Minibinder mutations against a bacterial DUF6950 domain-containing protein

The starting design was a 71-residue minibinder with four helices, which sat against a bacterial DUF6950 domain-containing protein mainly through its first and fourth helices.

Target sequence: MLKILPRLPDWDRRLARVTEKHLRLPGEWGVSDCLMTAMDAVEAVTGFDPAAKVRGTYSTEQGAAKLLRRRKAETVEEMLAKLFPTLPSAFSALRGDLVVVERNGVLSAGYVCEYEVAVKTETGLAFVGITEIRSAYQVGAR

Starting binder sequence: SEEELLRVLELMPPDMQKDFLRFIRRNGRRLTRREFRRAFTRLMRRHGIDDRDQIERWFRVAYDAARRLAA

Predicted structure:
Amino acid sequence: MLKILPRLPDWDRRLARVTEKHLRLPGEWGVSDCLMTAMDAVEAVTGFDPAAKVRGTYSTEQGAAKLLRRRKAETVEEMLAKLFPTLPSAFSALRGDLVVVERNGVLSAGYVCEYEVAVKTETGLAFVGITEIRSAYQVGAR
Amino acid sequence: SEEELLRVLELMPPDMQKDFLRFIRRNGRRLTRREFRRAFTRLMRRHGIDDRDQIERWFRVAYDAARRLAA
């Protein structure tokens, strides 16, 4: 599990910039896929990039799956649960916390924004309702 | 809608579910938006949820669901 860092003073402005960056940015494995985009949100909130050593080291879905297997995880949900404290419910998630949603039969990492959850897609970001949160994870100290 | 309300309920801890169901059965259809927000905020705080953005986020979903159920 990663060390729990304090949130930066301007974490909310930094998170908004991550959202703006990805809004219409195509998804690319190893660069702007759902996991790398979620880690951009973590870096915005805490100043620490958990993916610093793995960004750009893969470029395919198979490469992403191999990354998960090296971390003894079969899904992004298992990986997030190993890295971050699991929240007791979706109701505990704050803006800037991580979530997992299911989209088109696939589990995707996302993050809580103002009134919805942001999830990276092939064409940009999708915003899904908070009732779609499957699991939630703490980002930064409370 | 009833479906949306059930989704909200499914995401709640069991103690909160009971309080929320009691709240909805008693008053959810008759309150103004402001009255509902105030009552919902007290419910959330009773269960240890005190962040304003968090409460507002869930209030919007709960209020819309309760209104559709009453229609």

The binder's Leu11, Met12, Met16, Met44, Ile49 and Trp58 gathered around the target's Phe91, while its fourth helix ran past the target's Leu94, Arg95, Tyr115 and Ile130. Below, residues numbered up to 71 belong to the binder and higher numbers to the target. All structures and binding outcomes were computed, and none was measured. Each mutant was built on and compared with the baseline, the best design up to that point.

The first mutant combined R7Q, L11R and D53N. Arg7 had touched the target's Thr131 and formed a salt bridge with Glu132, Leu11 had rested on Ala90, Phe91 and Thr131, and Asp53 had paired with Arg95. As a result of these mutations, predicted affinity fell, and no reliable pose emerged. Removing salt bridges and placing a charge in a largely nonpolar contact could each have contributed.

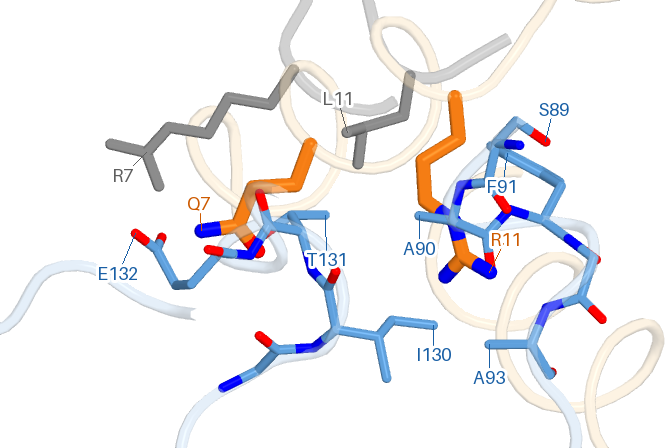
L11R and R7Q overlaid on the earlier pose near Phe91, Thr131 and Glu132, with old side chains gray, new ones orange and target residues blue. These views use one predicted model apiece and draw its polar contacts as dashes; the text follows the consensus of the predictions, so the two can differ.

W58F and R60A came next. Trp58 had lain against the target's Ala90, Phe91, Ile130 and Thr131, and Arg60 had hydrogen-bonded to Tyr115. Predicted affinity for the pair was compromised. Their placement was uncertain, and the effect of the smaller ring could not be separated from that of losing arginine's hydrogen bond.

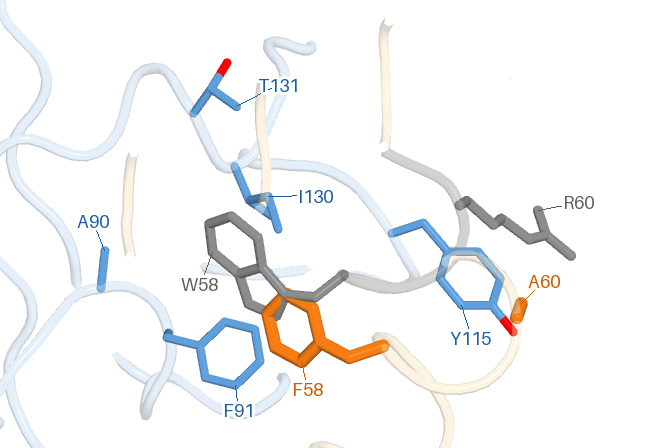
W58F and R60A with the target's Phe91, Tyr115, Ile130 and Thr131.

M12Y changed a loop methionine that touched the target's Phe91. The computed outcome was an improvement, and this mutant became the baseline. Tyr12 still met Phe91, and contact between aromatic rings may have helped. The surroundings also shifted: Pro13 moved from Ser89 to Phe91, Glu56 reached Tyr115 and Val61 reached Thr131, while Leu11 and Met16 lost their packing against Phe91.

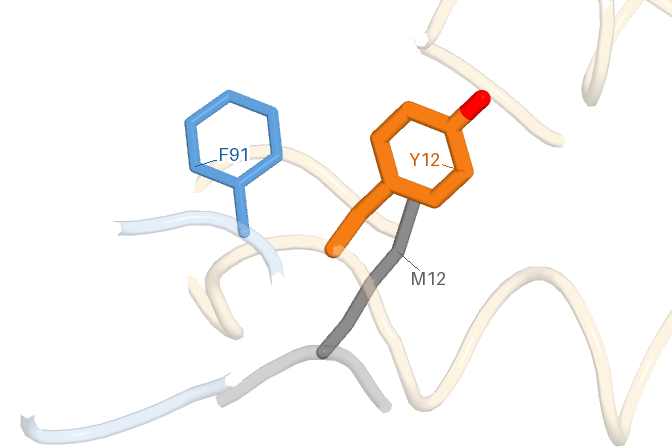
M12Y beside the target's Phe91.

P13T and M44F replaced two binder residues that both leaned on the target's Phe91. When modeled, they appeared to impair binding severely, leaving no dependable pose. Threonine may have loosened a loop that proline held rigid, or phenylalanine may have fitted poorly where flexible methionine had been.

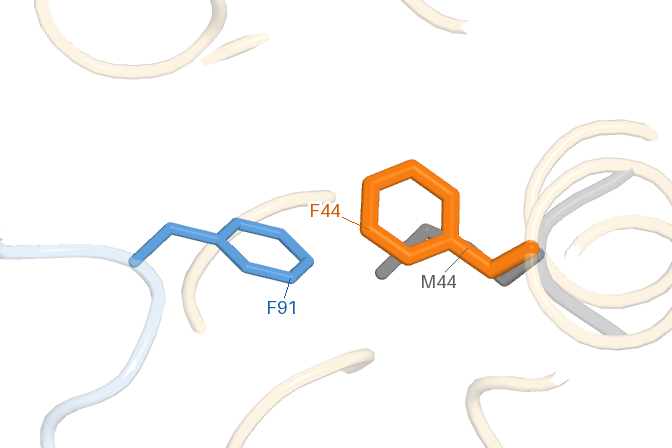
M44F overlaid on the earlier pose next to the target's Phe91.

R57Q altered an arginine that hydrogen-bonded to the backbone of the target's Ala93 and Glu114 and lay along Leu94, Val112, Tyr115 and Ile130. This mutant was predicted to bind much worse and could not be placed with confidence. Glutamine is shorter and neutral, so it probably could not reproduce arginine's combination of reach and backbone hydrogen bonding.

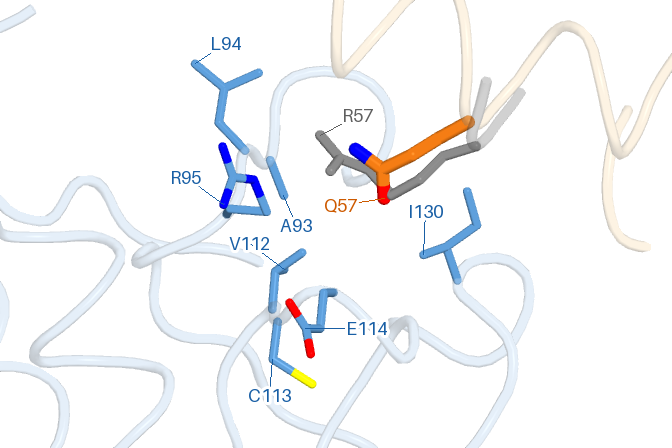
R57Q among the target's Ala93, Leu94, Val112, Glu114 and Ile130.

E4D and V8L changed two residues in the binder's first helix, neither in steady contact with the target. Against the baseline, the predicted outcome was a large gain, and both were carried forward. Asp4 still made no lasting contact and Leu8 only grazed Thr131. Nearby, however, Leu11 gained packing on Ala90 and a hydrogen bond between its backbone and that of Phe91, and Pro13 returned to Ser89. The helix may have seated better, though neither mutation could be credited alone.

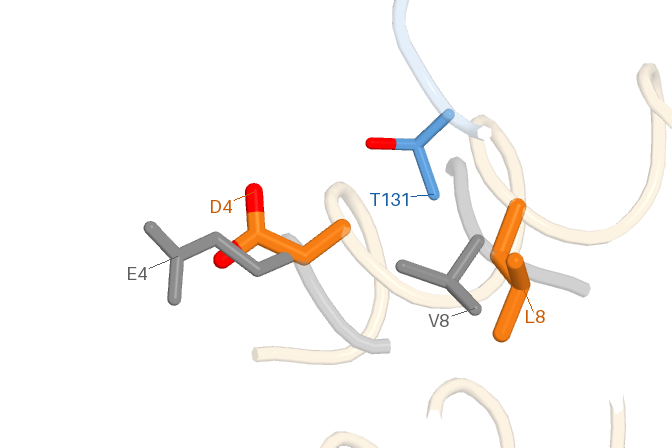
V8L and E4D with the target's Thr131.

I49F put an aromatic ring in place of a loop isoleucine that touched the target's Phe91. As a result, much of the predicted affinity was lost, with no trustworthy pose to inspect. The larger, flat side chain may have disturbed the packing around Phe91 even though it was still hydrophobic.

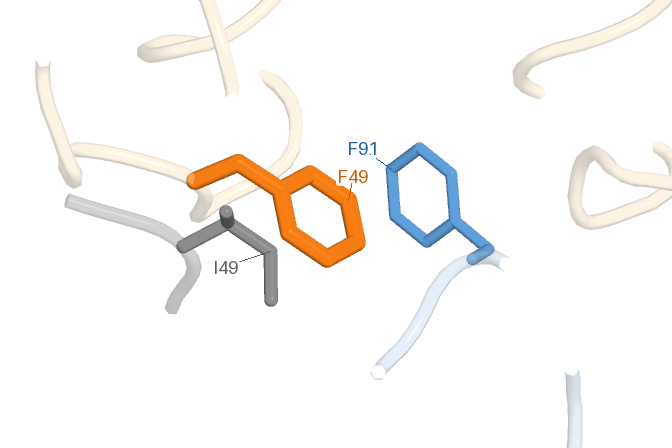
I49F beside the target's Phe91.

L8G was paired with D53E. Leu8 had brushed the target's Thr131, and Asp53 had held the salt bridge to Arg95. Computed affinity was badly compromised, and the pose was unresolved. Glycine tends to destabilize helices, while glutamate keeps the charge but carries it farther out; either could have mattered.

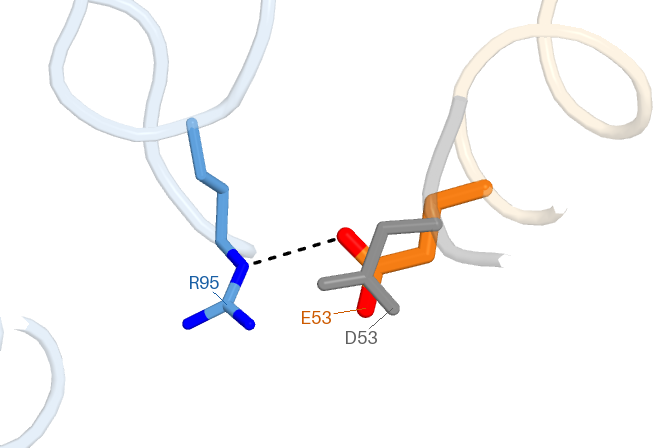
D53E with the target's Arg95.

L11W enlarged the leucine that rested on the target's Ala90 and Thr131 and shared a backbone hydrogen bond with Phe91. The predicted outcome was a steep decline. Trp11 still touched Ala90 and Thr131, but its backbone bonded to Ser89 instead of Phe91. Pro13 also left Ser89, and Gln54 lost its packing on Phe91. The bulky ring probably nudged the binder out of its close fit.

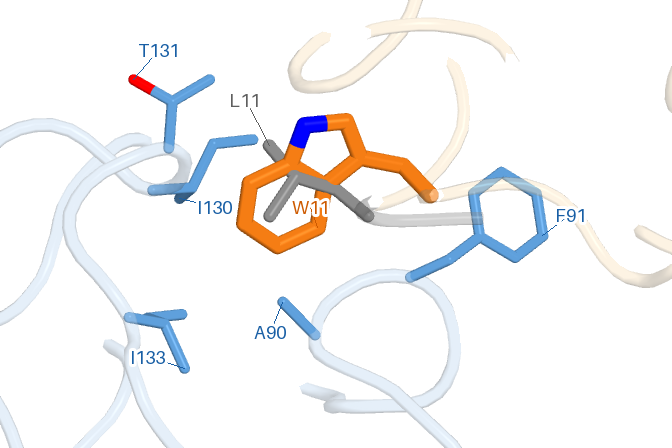
L11W among the target's Ala90, Phe91, Ile130 and Thr131.

Another mutant joined L6E, L11W and L69E. Of the three binder leucines, only Leu11 had steadily engaged the target, at Ala90, Phe91 and Thr131. In the model, the combination appeared to weaken binding greatly and gave no reliable pose. Tryptophan had already been costly alone, and the glutamates may also have disturbed the binder's own packing.

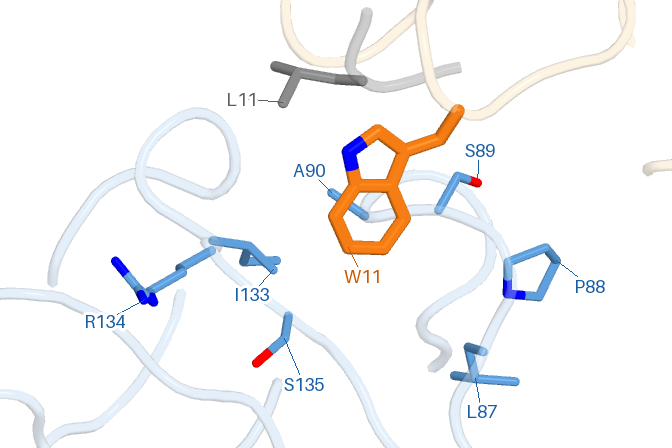
L11W overlaid on the earlier pose near the target's Pro88, Ser89, Ala90 and Ile133.

L11V, M16V and R57L were then made together. Leu11 had sat against the target's Ala90, Phe91 and Thr131, Met16 had touched Phe91, and Arg57 had bonded to the backbone of Ala93 and Glu114. The mutant was expected to bind far worse, and its position was uncertain. The valines had less reach and leucine had no side-chain hydrogen-bond donors, but their separate costs were unknown.

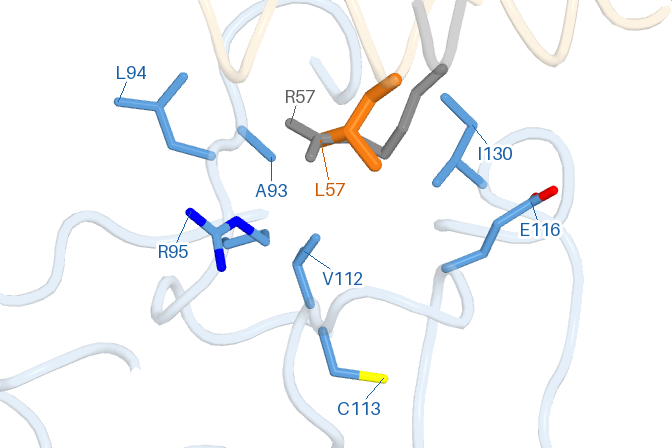
R57L among the target's Ala93, Leu94, Arg95, Val112 and Ile130.

W58N exchanged the large ring lying on the target's Ala90, Phe91 and Ile130 for a small polar amide. Relative to the baseline, the computed outcome was a heavy loss, without a credible pose. In this background, which contained Tyr12, asparagine apparently did not make up for the lost packing.

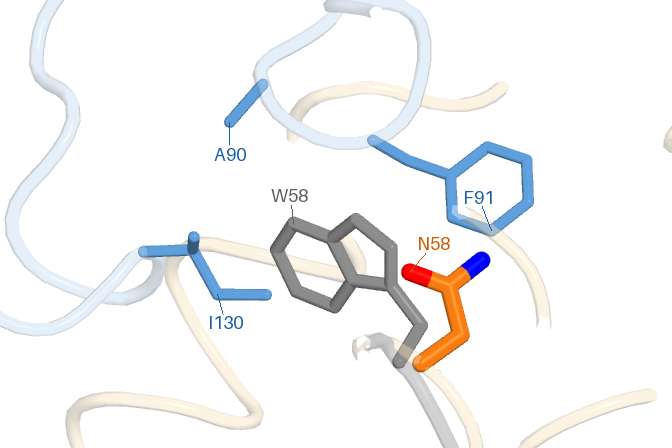
W58N overlaid on the earlier pose near the target's Ala90, Phe91 and Ile130.

The next mutant carried Y12M, N27E and W58N. Tyr12 had touched the target's Phe91, Asn27 had made no steady contact, and Trp58 had covered Ala90, Phe91 and Ile130. As a result of the three mutations, predicted affinity rose, and all entered the baseline. Asn58 hydrogen-bonded to the backbone of Phe91 and packed against that residue, Met12 also touched it, and Glu27 stayed clear of the target. Leu11 and Phe40 gained packing on Phe91, and Leu11 added a backbone hydrogen bond to Ser89. Pro13 and Gln54 lost packing on Phe91, as did Glu56 on Tyr115.

Since W58N alone had fared so poorly, its effect evidently depended on its companions. Flexible Met12 may have let the pocket close around Phe91 in a way Tyr12 did not, although a contribution from Glu27 could not be excluded.

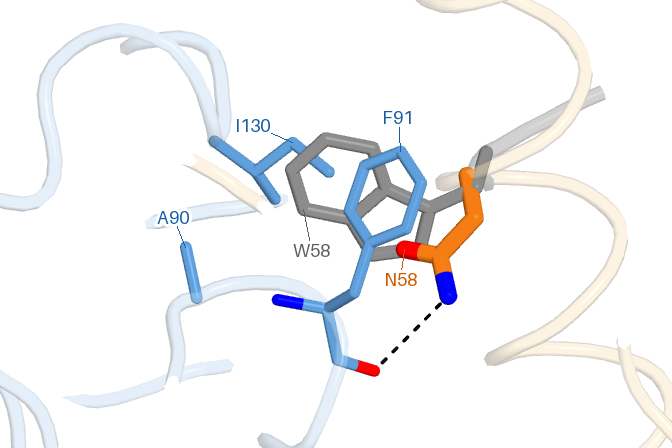
W58N with the target's Ala90, Phe91 and Ile130.

N58D and V61N altered the asparagine bonded to the target's Phe91 backbone and the valine resting on Ile130 and Thr131. Predicted affinity was severely compromised, and no clear pose was found. Aspartate cannot donate a hydrogen bond as asparagine does, and Asn61 put a polar group against a largely nonpolar patch. Either might explain the drop.

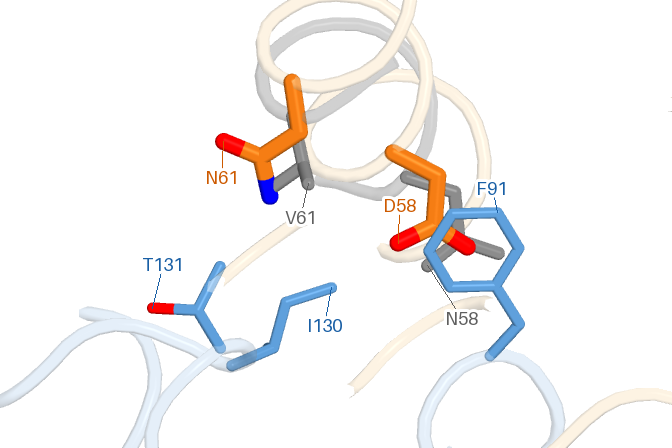
N58D and V61N overlaid on the earlier pose near the target's Phe91, Ile130 and Thr131.

L11W was tried on this baseline, where Leu11 packed against the target's Ala90, Phe91 and Thr131 and made backbone hydrogen bonds to Ser89 and Phe91. The modeled outcome was a sharp decline, with no dependable placement. Removing the tryptophan at position 58 had apparently not made room for one at position 11.

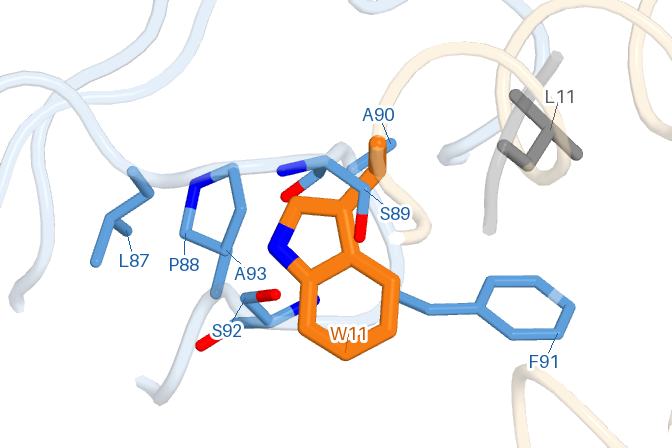
L11W overlaid on the earlier pose near the target's Ser89, Ala90 and Phe91.

L11R put a positive charge in place of the same leucine, which lay against the target's Ser89, Ala90, Phe91 and Thr131. When modeled, it appeared to impair binding greatly. Arg11 lost those contacts and lay beside the like-charged Arg134, while Asp4 came close to Glu132, another repulsive pairing. Pro13 reached Pro88, but Met16 left Phe91 and Arg57 lost its bond to Ala93. The site probably could not accommodate a long, charged side chain, so the binder shifted.

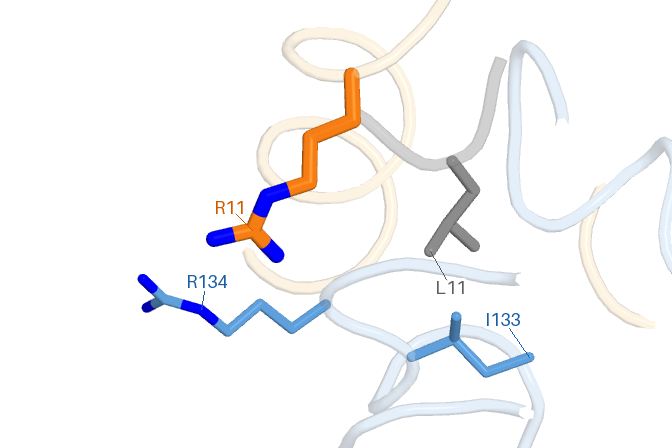
L11R near the target's Ile133 and Arg134, with the old binder overlaid on the new pose.

E3R, L11W and T32S were combined next. Glu3 and Thr32 had no steady target contacts, whereas Leu11 bridged the target's Ser89, Ala90, Phe91 and Thr131. This mutant was predicted to bind much worse and had no well-defined pose. Tryptophan was the likeliest cause, given its effect alone on the same baseline.

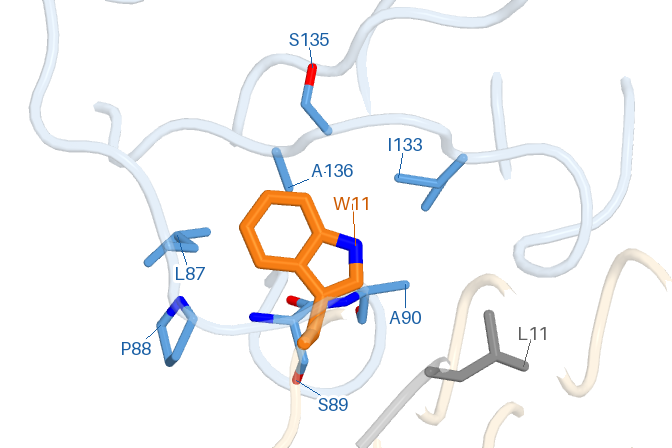
L11W overlaid on the earlier pose near the target's Pro88, Ser89, Ala90 and Ile133.

L11W, M16V and I49F changed three binder residues bordering the target's Phe91, with Leu11 also supplying backbone hydrogen bonds. Compared with the baseline, the predicted outcome was a large loss. All three replacements touched Phe91, and Trp11 reached Ile130 and Thr131, but position 11 lost its backbone bonds. Glu56 met Tyr115 and Arg57 bonded to the Cys113 backbone, while Asp53 approached the like-charged Glu114. Hydrophobic contact with Phe91 was apparently insufficient once the surrounding polar fit had changed.

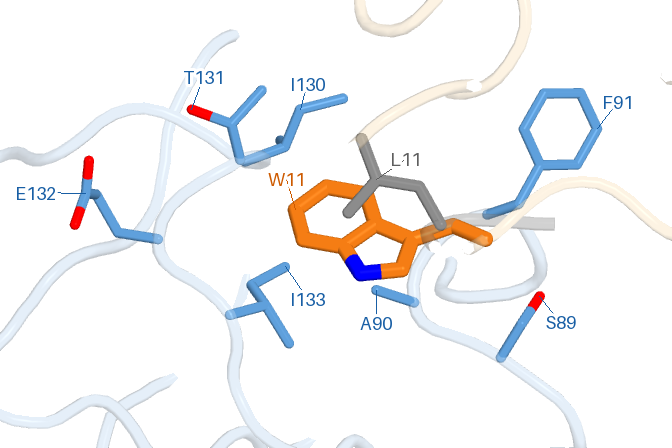
L11W among the target's Ser89, Ala90, Phe91, Ile130 and Thr131.

D51I replaced a loop aspartate that lay against the target's Leu94. As a result, predicted affinity fell steeply, and no reliable pose remained. The contact did not explain this, since isoleucine would seem to suit a leucine neighbor. Aspartate may instead have stabilized the start of the binder's fourth helix, as it often does at such positions.

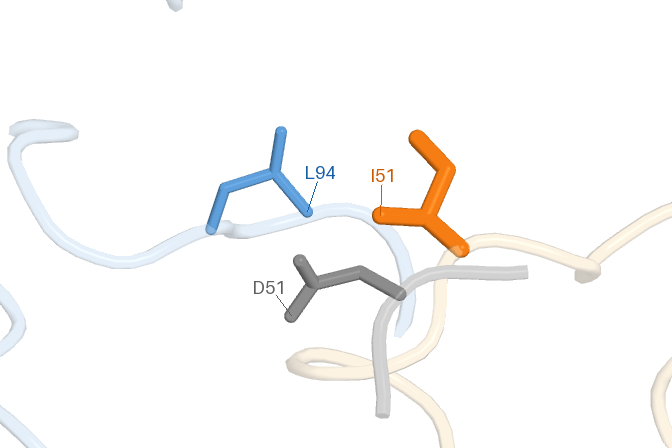
D51I beside the target's Leu94.

The best design overall came from the Y12M, N27E and W58N mutant. It differed from the start by E4D, V8L, N27E and W58N, with position 12 back at methionine. It was predicted to bind far better than the starting design, and its modeled interface was confident.

Final binder sequence: SEEDLLRLLELMPPDMQKDFLRFIRREGRRLTRREFRRAFTRLMRRHGIDDRDQIERNFRVAYDAARRLAA

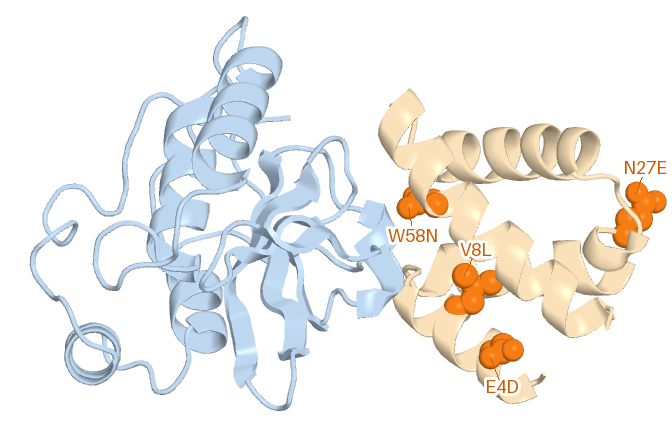
The whole final complex, with the target pale blue, the binder pale orange and side chains that differ from the start shown as orange spheres.

The predictions favored a close-fitting hydrophobic pocket for the target's Phe91, formed by the binder's Leu8, Leu11, Met12, Met16, Phe40, Met44 and Ile49, with Val61 covering Ile130 and Thr131 nearby. They also favored hydrogen bonds around that pocket, from the Leu11 backbone and from Gln54, Arg57 and Asn58 to the target's Ser89 to Ala93 stretch. Position 11 did best as leucine, position 57 as a long, hydrogen-donating arginine, and position 51 as aspartate. Asn58 was favored only in the company of Met12 and Glu27, so those are best kept together. Asp53 paired with the target's Arg95 and Arg60 with Glu116, though neither was tested alone.

The predictions argued against tryptophan or arginine at position 11, phenylalanine at 49, glutamine at 57 and isoleucine at 51. More broadly, they disfavored added bulk around Phe91 that came at the expense of backbone hydrogen bonds, and shifts that brought more like charges together at the rim.